# Side-chain changes in a nanobody directed at a DUF6634 family protein

The site on this DUF6634 family protein from Phyllobacteriaceae posed a mixed chemical problem. Its strands exposed aliphatic and aromatic side chains among small hydroxyl groups and arginines, so a binder had to cover nonpolar surface without leaving polar groups buried and unpaired. All structures and binding effects described here were predicted by computation, not measured.

Target sequence: GSLPEELAGVEPPILDRWAPAFGNNVFLVGLSTGHPKLIGENRLISTSELMLVSEDQTWARTLSRWYRLGREVSRTELDG

Starting nanobody (VHH) sequence: QVQLQESGGGLVQPGGSLRLSCAASGRIDGPHLDSWFRQAPGKEREFVATAVWGDGITFYADSVQGRFTVSRDNAKNTVYLQMNSLKPEDTAVYYCAILVHTGGEDNEDYWGQGTQVTVSS

Predicted starting complex, target first:
């Protein structure tokens, strides 16, 4: 899927190897490319609070911005 | 204030193994990412591995997937990087880093000074 049409002229950062993480709220962790503030390719980040994820998991909205989502990281290694 | 100290680096032959340790002093409240990075001469620092606080989720750079394992000993406040099947291209200074989730977009980052790993015949 694609970002909503009203955002077509904006290139949001890509978050690859992403996963949801849990603190006081839910946020994402992953490898960011193209972030306007957190400069770098495949930069490890954690996001602000997760607000929306598309049904096909190709984009997400955090409190701060939209992200295009790449590969999700599996949790299969955690608790057996 | 968190201070990080790496250890375990050294010279190893190709195919060998090393375990890096990162001892943290000080308290980290809340979610954080216990991470390893490396920098080879003339190259930019690159992501190697991370363990996400609380969930046990780990993920790795493609170049080390299946060979390296990150783990944590909470009693010792120490993060490990087990490196197996080492190759000459793994030669680098390895840095421990902890990225503290702040709720905003900017993490509060703590970095060690690095430990040299050299893989050579």
């Amino acid at each position: 899927g694609s970002l909503p049409e009203e955002l077509a002229g904006v290139e949001p950062p890509i978050l690859d190897r992403w996963a949801p993480a849990f603190g006081n709220n839910v946020f994402l962790v992953g490898l960011s490319t193209g972030h306007p503030k957190l400069i770098g390719e495949n930069r490890l980040i954690s996001t602000s609070e997760l607000m929306l994820v598309s049904e096909d998991q190709t984009w997400a909205r955090t409190l701060s911005r939209w992200y295009r989502l790449g590969r999700e990281v599996s949790r299969t290694e955690l608790d057996g | 204030q968190v201070q990080l100290q790496e250890s375990g680096g050294g010279l190893v032959q190709p195919g060998g193994s090393l375990r890096l340790s990162c001892a943290a002093s000080g308290r980290i409240d809340g979610p954080h990412l216990d991470s390893w990075f490396r920098q080879a001469p003339g190259k930019e620092r690159e992501f190697v591995a991370t363990a996400v606080w609380g969930d046990g989720i780990t993920f790795y750079a493609d170049s080390v997937q299946g060979r390296f394992t990150v783990s944590r000993d909470n009693a010792k406040n120490t993060v490990y990087l087990q490196m197996n099947s080492l190759k000459p291209e793994d030669t680098a200074v390895y840095y421990c880093a902890i990225l503290v989730h702040t709720g905003g977009e900017d993490n509060e980052d703590y970095w060690g000074q690095g430990t040299q790993v050299t893989v050579s015949s």

Numbering ran sequentially along each chain, not by an antibody scheme. Residues not identified as the target's belong to the binder.

In the starting model, which served as the first working design, L33, F37, F47, T50, F59 and L99 surrounded target L44. H101 and N107 hydrogen-bonded to target S46, while D62 formed salt bridges with target R17 and R71, and E105 with target R65.

## T50F

The predicted consequence of T50F was preserved binding. In CDR2, phenylalanine kept the threonine's contact with target L44 and reached target V29, but F47 and F59 both lost their hold on target L44. The ring may have traded its neighbors' packing for its own, and it was not kept.

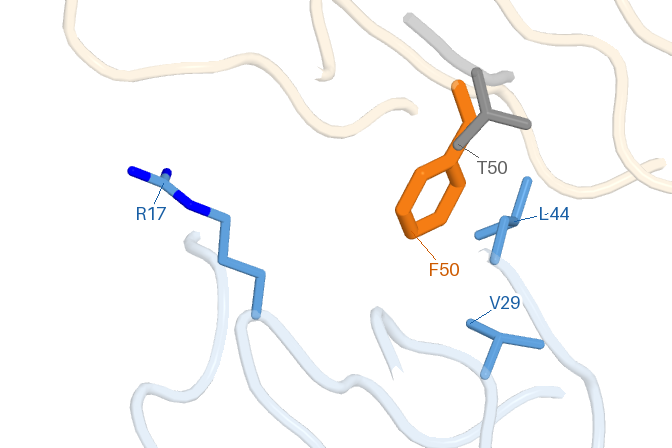
T50F with target R17, V29 and L44; close-ups show the old side chain in gray, the new in orange and target residues in blue. The close-ups each come from a single predicted structure, whose polar contacts are dashed; the discussion ignores those that don't recur across predictions.

## D106P

Modeled next was D106P, which appeared to impair binding. This CDR3 aspartate had only grazed target L38, and the mutant could not be placed reliably, so the contacts did not explain the loss. The working design stayed the same.

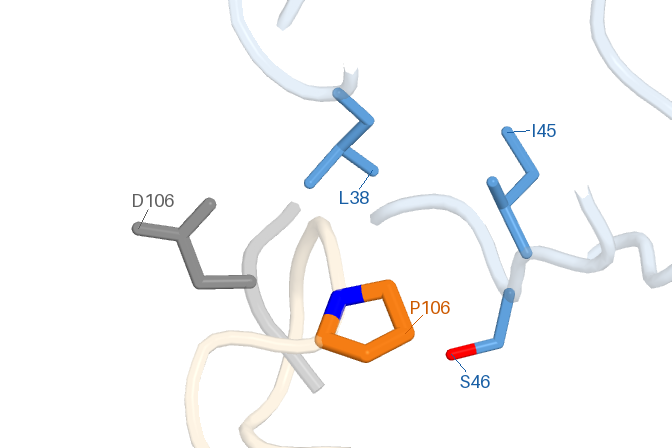
D106P with target L38, I45 and S46.

## P31I and W53F

Given P31I and W53F, the mutant was expected to surpass the working design in binding. In CDR1, isoleucine retained the proline's contact with target F27 and extended to target G23. In CDR2, tryptophan had brushed target F22, whereas phenylalanine found no consistent partner. N107 gained a hydrogen bond to the backbone of target S46, while Y60 and Q65 lost theirs to target R17. Broader nonpolar coverage at position 31 may have helped, but neither change was isolated. Both were carried forward.

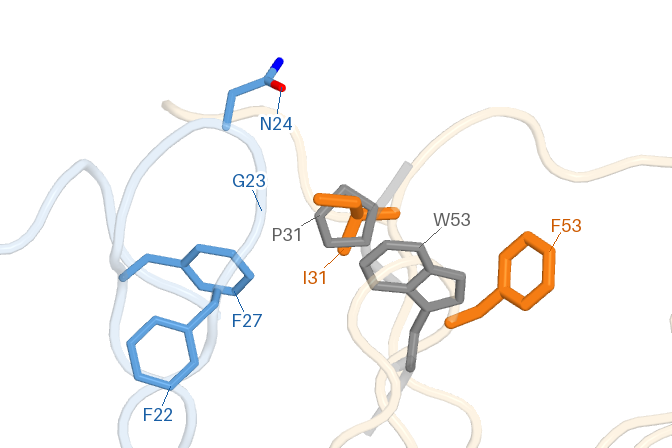
P31I and W53F with target F22, G23, N24 and F27.

## I31M and L99F

The computed consequence of I31M with L99F was greatly weakened binding. I31 had rested against target G23 and F27, and L99 in CDR3 against target L44, I45 and S46. No dependable pose emerged for the mutant. A rigid ring may have crowded the target strand, or flexible methionine may have packed less well. Both changes were dropped.

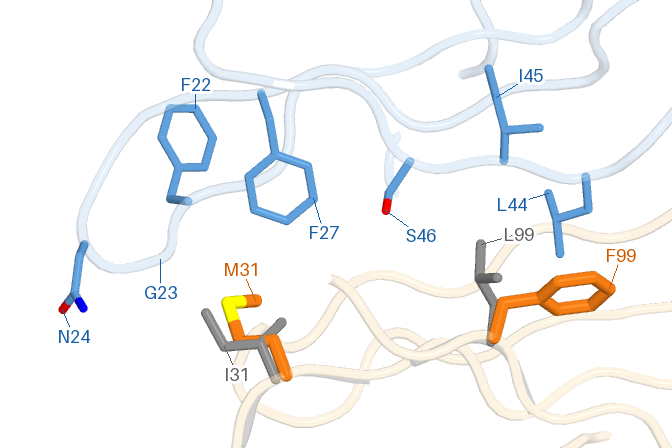
I31M and L99F with target F22, G23, N24, F27, L44, I45 and S46.

## H101E

When H101E was modeled, it appeared to impair binding severely. The CDR3 histidine had lain against target F27 and S46 and hydrogen-bonded to that serine. The mutant's placement was uncertain, but glutamate presumably could not replace the ring's packing and would be costly to strip of water. Histidine was retained.

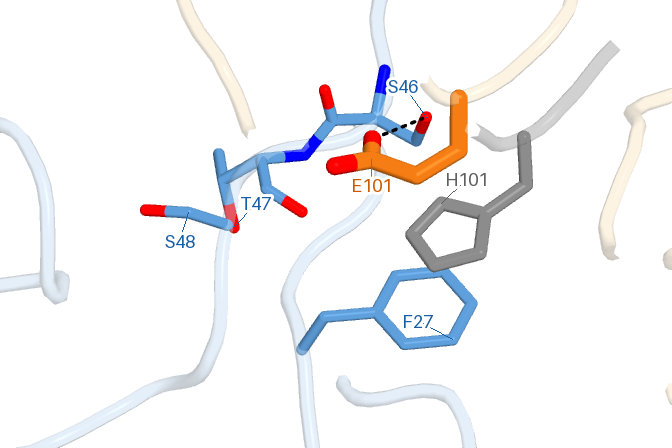
H101E with target F27, S46, T47 and S48.

## F59H

Given F59H, the mutant was expected to fall far short of the working design in binding. This CDR2 phenylalanine had contacted target A19, V73 and R75, and no trustworthy complex was obtained with histidine. A smaller, more polar ring probably suited the hydrocarbon parts of these residues poorly. F59 stayed.

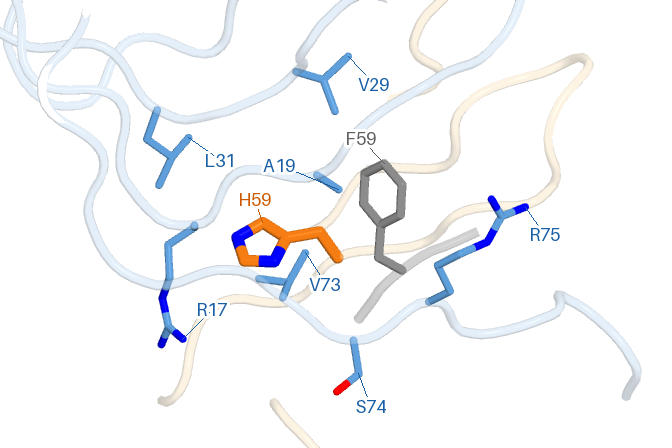
F59H with target R17, A19, V29, L31, V73, S74 and R75.

## G54W and E105N

Together, G54W and E105N resulted in much weaker predicted binding. G54 in CDR2 had made no lasting target contact. E105 in CDR3 had hydrogen-bonded to target H35, packed against target S64 and R65, and paired with that arginine's charge. Neutral asparagine cannot form such a salt bridge, and tryptophan may have strained a loop suited to glycine. The mutant had no reliable pose, the two effects could not be separated, and neither change was kept.

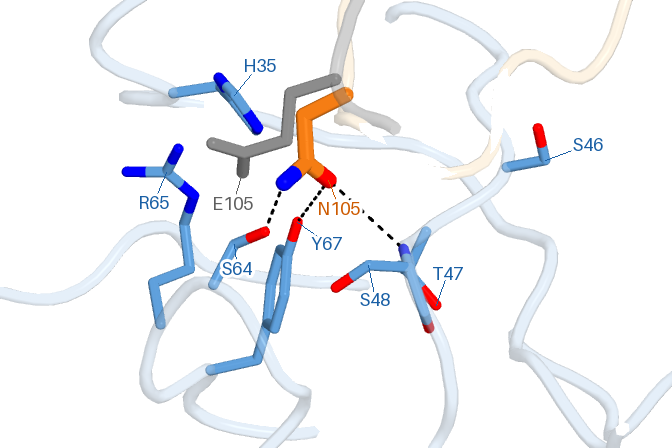
E105N with target H35, S46, T47, S48, S64, R65 and Y67.

## D55Q

The change modeled here was D55Q, and it appeared to enhance binding. Like aspartate, the CDR2 glutamine packed against target F22 and hydrogen-bonded to its backbone, but it also reached target A21. F59 and the Y60 backbone engaged target R17, while I31 lost target G23. A longer, uncharged side chain plausibly suited this nonpolar stretch while still satisfying its backbone. The mutant became the working design.

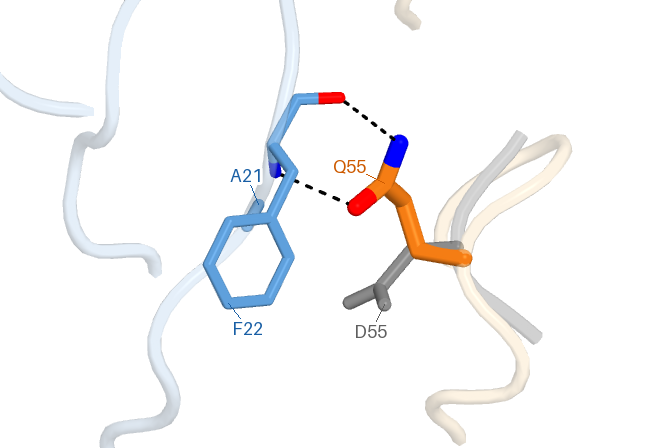
D55Q with target A21 and F22, the old binder overlaid on the new pose.

## I31V and L33Y

With I31V and L33Y, the mutant was expected to bind less well than the working design. Valine still touched target F27. Tyrosine, also in CDR1, kept the leucine's contact with target V29 but exchanged target L44 for S46. Poorer enclosure of target L44 was a plausible cause, although the shorter valine may have contributed. The pair was set aside.

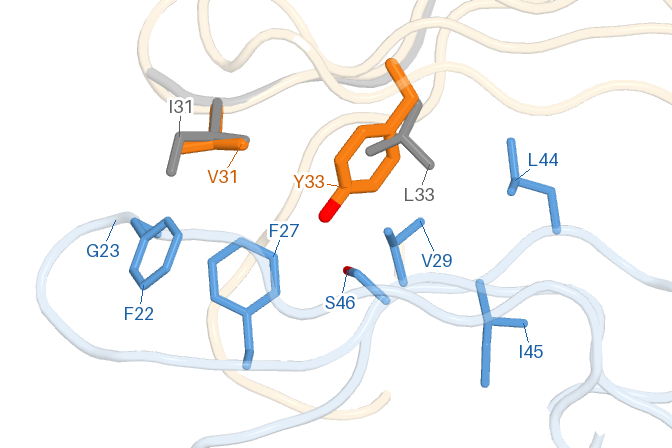
L33Y and I31V with target F22, G23, F27, V29, L44, I45 and S46.

## H32Y and T58A

The predicted consequence of H32Y with T58A was strengthened binding. Neither residue at CDR1 position 32 engaged the target steadily. In CDR2, threonine had only skimmed target V73, whereas alanine settled against target L78. F53 also met target L78, and I31 gained target F22 and G23. The smaller side chain may have let the target loop approach, though an indirect effect of Y32 remained possible. Both changes entered the working design.

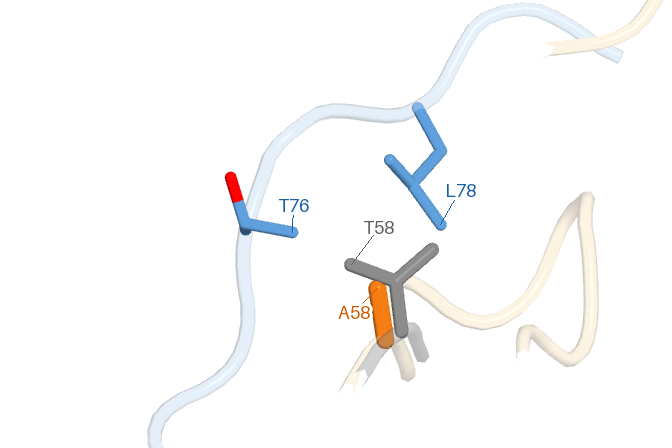
T58A with target T76 and L78.

## D109E

In the model, D109E appeared to leave binding essentially unaffected. The CDR3 aspartate had no regular partner, and the longer glutamate only just reached target R43, while I31 lost target F22. The position seemed peripheral, and the change was not adopted.

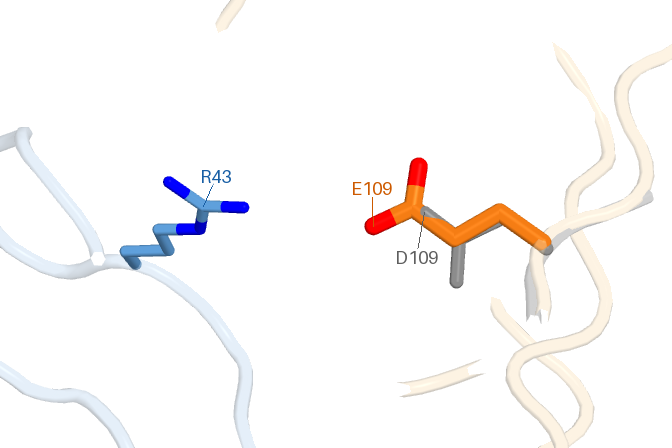
D109E with target R43.

## F53L and A58T

Given F53L and the reversion A58T, binding was expected to fall far below that of the working design. Both positions stopped packing against target L78: leucine found no stable contact, and threonine again only skimmed target V73. A new hydrogen bond from E105 to target Y67 did not compensate. This suggested that covering target L78 mattered, without showing which change cost more. F53 and A58 were retained.

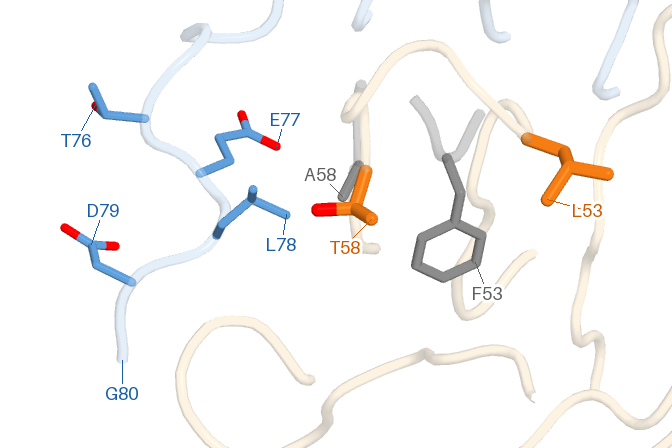
A58T and F53L with target T76, E77, L78, D79 and G80.

## V52L and D109E

The computed result of V52L with D109E was preserved binding. In CDR2, valine had lightly touched target L78, and leucine made similarly faint contact with target A21 and L78. E109 now formed a salt bridge with target R43, but I31 lost target F22 and Q55 lost target A21. Those losses may have offset the bridge, or solvent may have screened it. Neither change was carried forward.

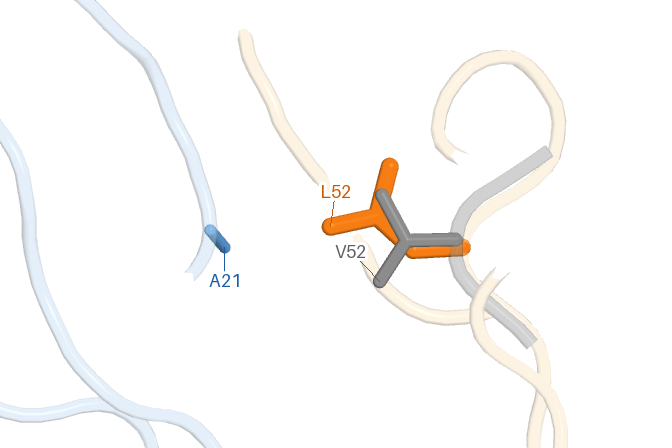
V52L with target A21.

## L99I and D106P

Modeled together, L99I and D106P appeared to leave binding about the same. Isoleucine maintained the leucine's packing against target L44, and proline grazed target K37 as well as L38. E105 shifted its packing from target S64 to target H35, I45 and T47, and I31 lost target F22 and G23. The contacts did not reveal why proline was tolerated here but not in the starting design. The working design was unchanged.

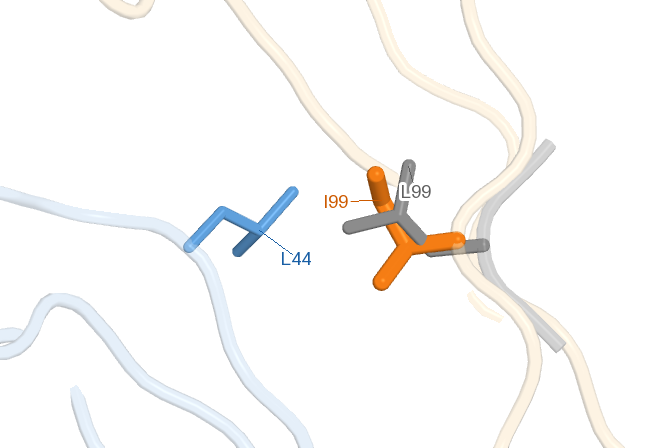
L99I with target L44.

## D106P and E108L

Given D106P and E108L, the mutant was expected to roughly equal the working design in binding. Proline again brushed target K37 and L38, and CDR3 position 108 lacked a steady partner before and after. E105 switched its hydrogen bond from target H35 to Y67, and I31 again lost target F22 and G23. The loop seemed to rearrange its contacts without net benefit, and the pair was not kept.

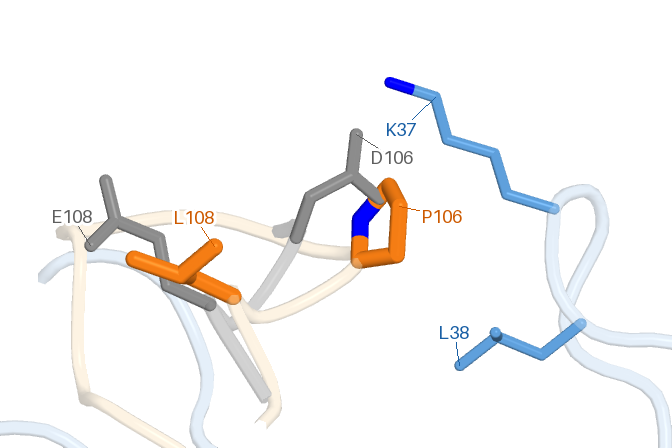
D106P and E108L with target K37 and L38.

## I31K and G104S

The predicted consequence of I31K with G104S was weakened binding. Isoleucine had spanned target F22, G23 and F27, but lysine held only the last. In CDR3, serine made the same marginal contacts as glycine with target S46, T47 and S48. Lost packing and a charge beside aromatic rings seemed the likelier cause, although reduced loop flexibility could not be excluded. Both changes were discarded.

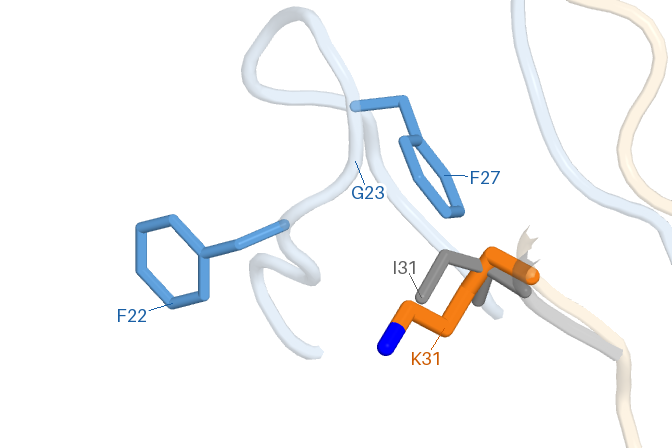
I31K with target F22, G23 and F27.

## The design carrying P31I, H32Y, W53F, D55Q and T58A

The best design overall combined these changes and was predicted to bind far better than the starting nanobody, with a confidently modeled interface.

Final sequence: QVQLQESGGGLVQPGGSLRLSCAASGRIDGIYLDSWFRQAPGKEREFVATAVFGQGIAFYADSVQGRFTVSRDNAKNTVYLQMNSLKPEDTAVYYCAILVHTGGEDNEDYWGQGTQVTVSS

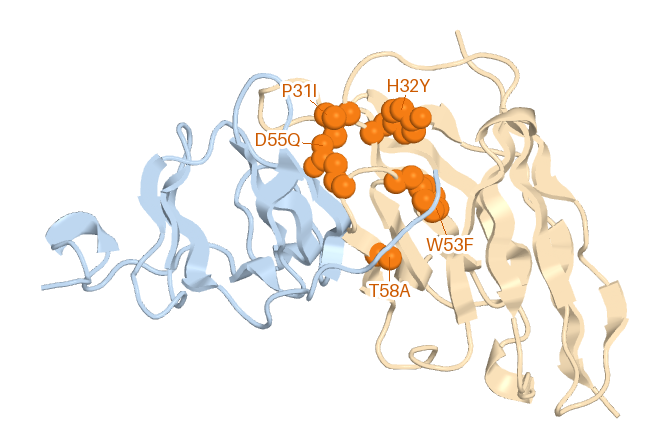
The final complex, with the target in pale blue, the binder in pale orange and side chains that differ from the start as orange spheres.

The predictions favored a largely nonpolar enclosure of target L44 by L33, F37, F47, T50, F59 and a branched aliphatic residue at 99. Around this core, they favored isoleucine at 31 against target F22, G23 and F27, a neutral amide at 55 beside target A21 and F22, and aromatic F53 with small A58 against target L78. The polar contacts came from H101 and N107 at target S46, and from acidic D62 and E105 facing target arginines, although N107 and D62 were never varied.

The predictions disfavored histidine at 59 and glutamate at 101. On the evidence of paired changes only, they also argued against methionine or lysine at 31, aromatic rings at 33 or 99, tryptophan at 54 and loss of the charge at 105. Added bulk at 50 or 52 and changes at 106, 108 and 109 brought no predicted gain.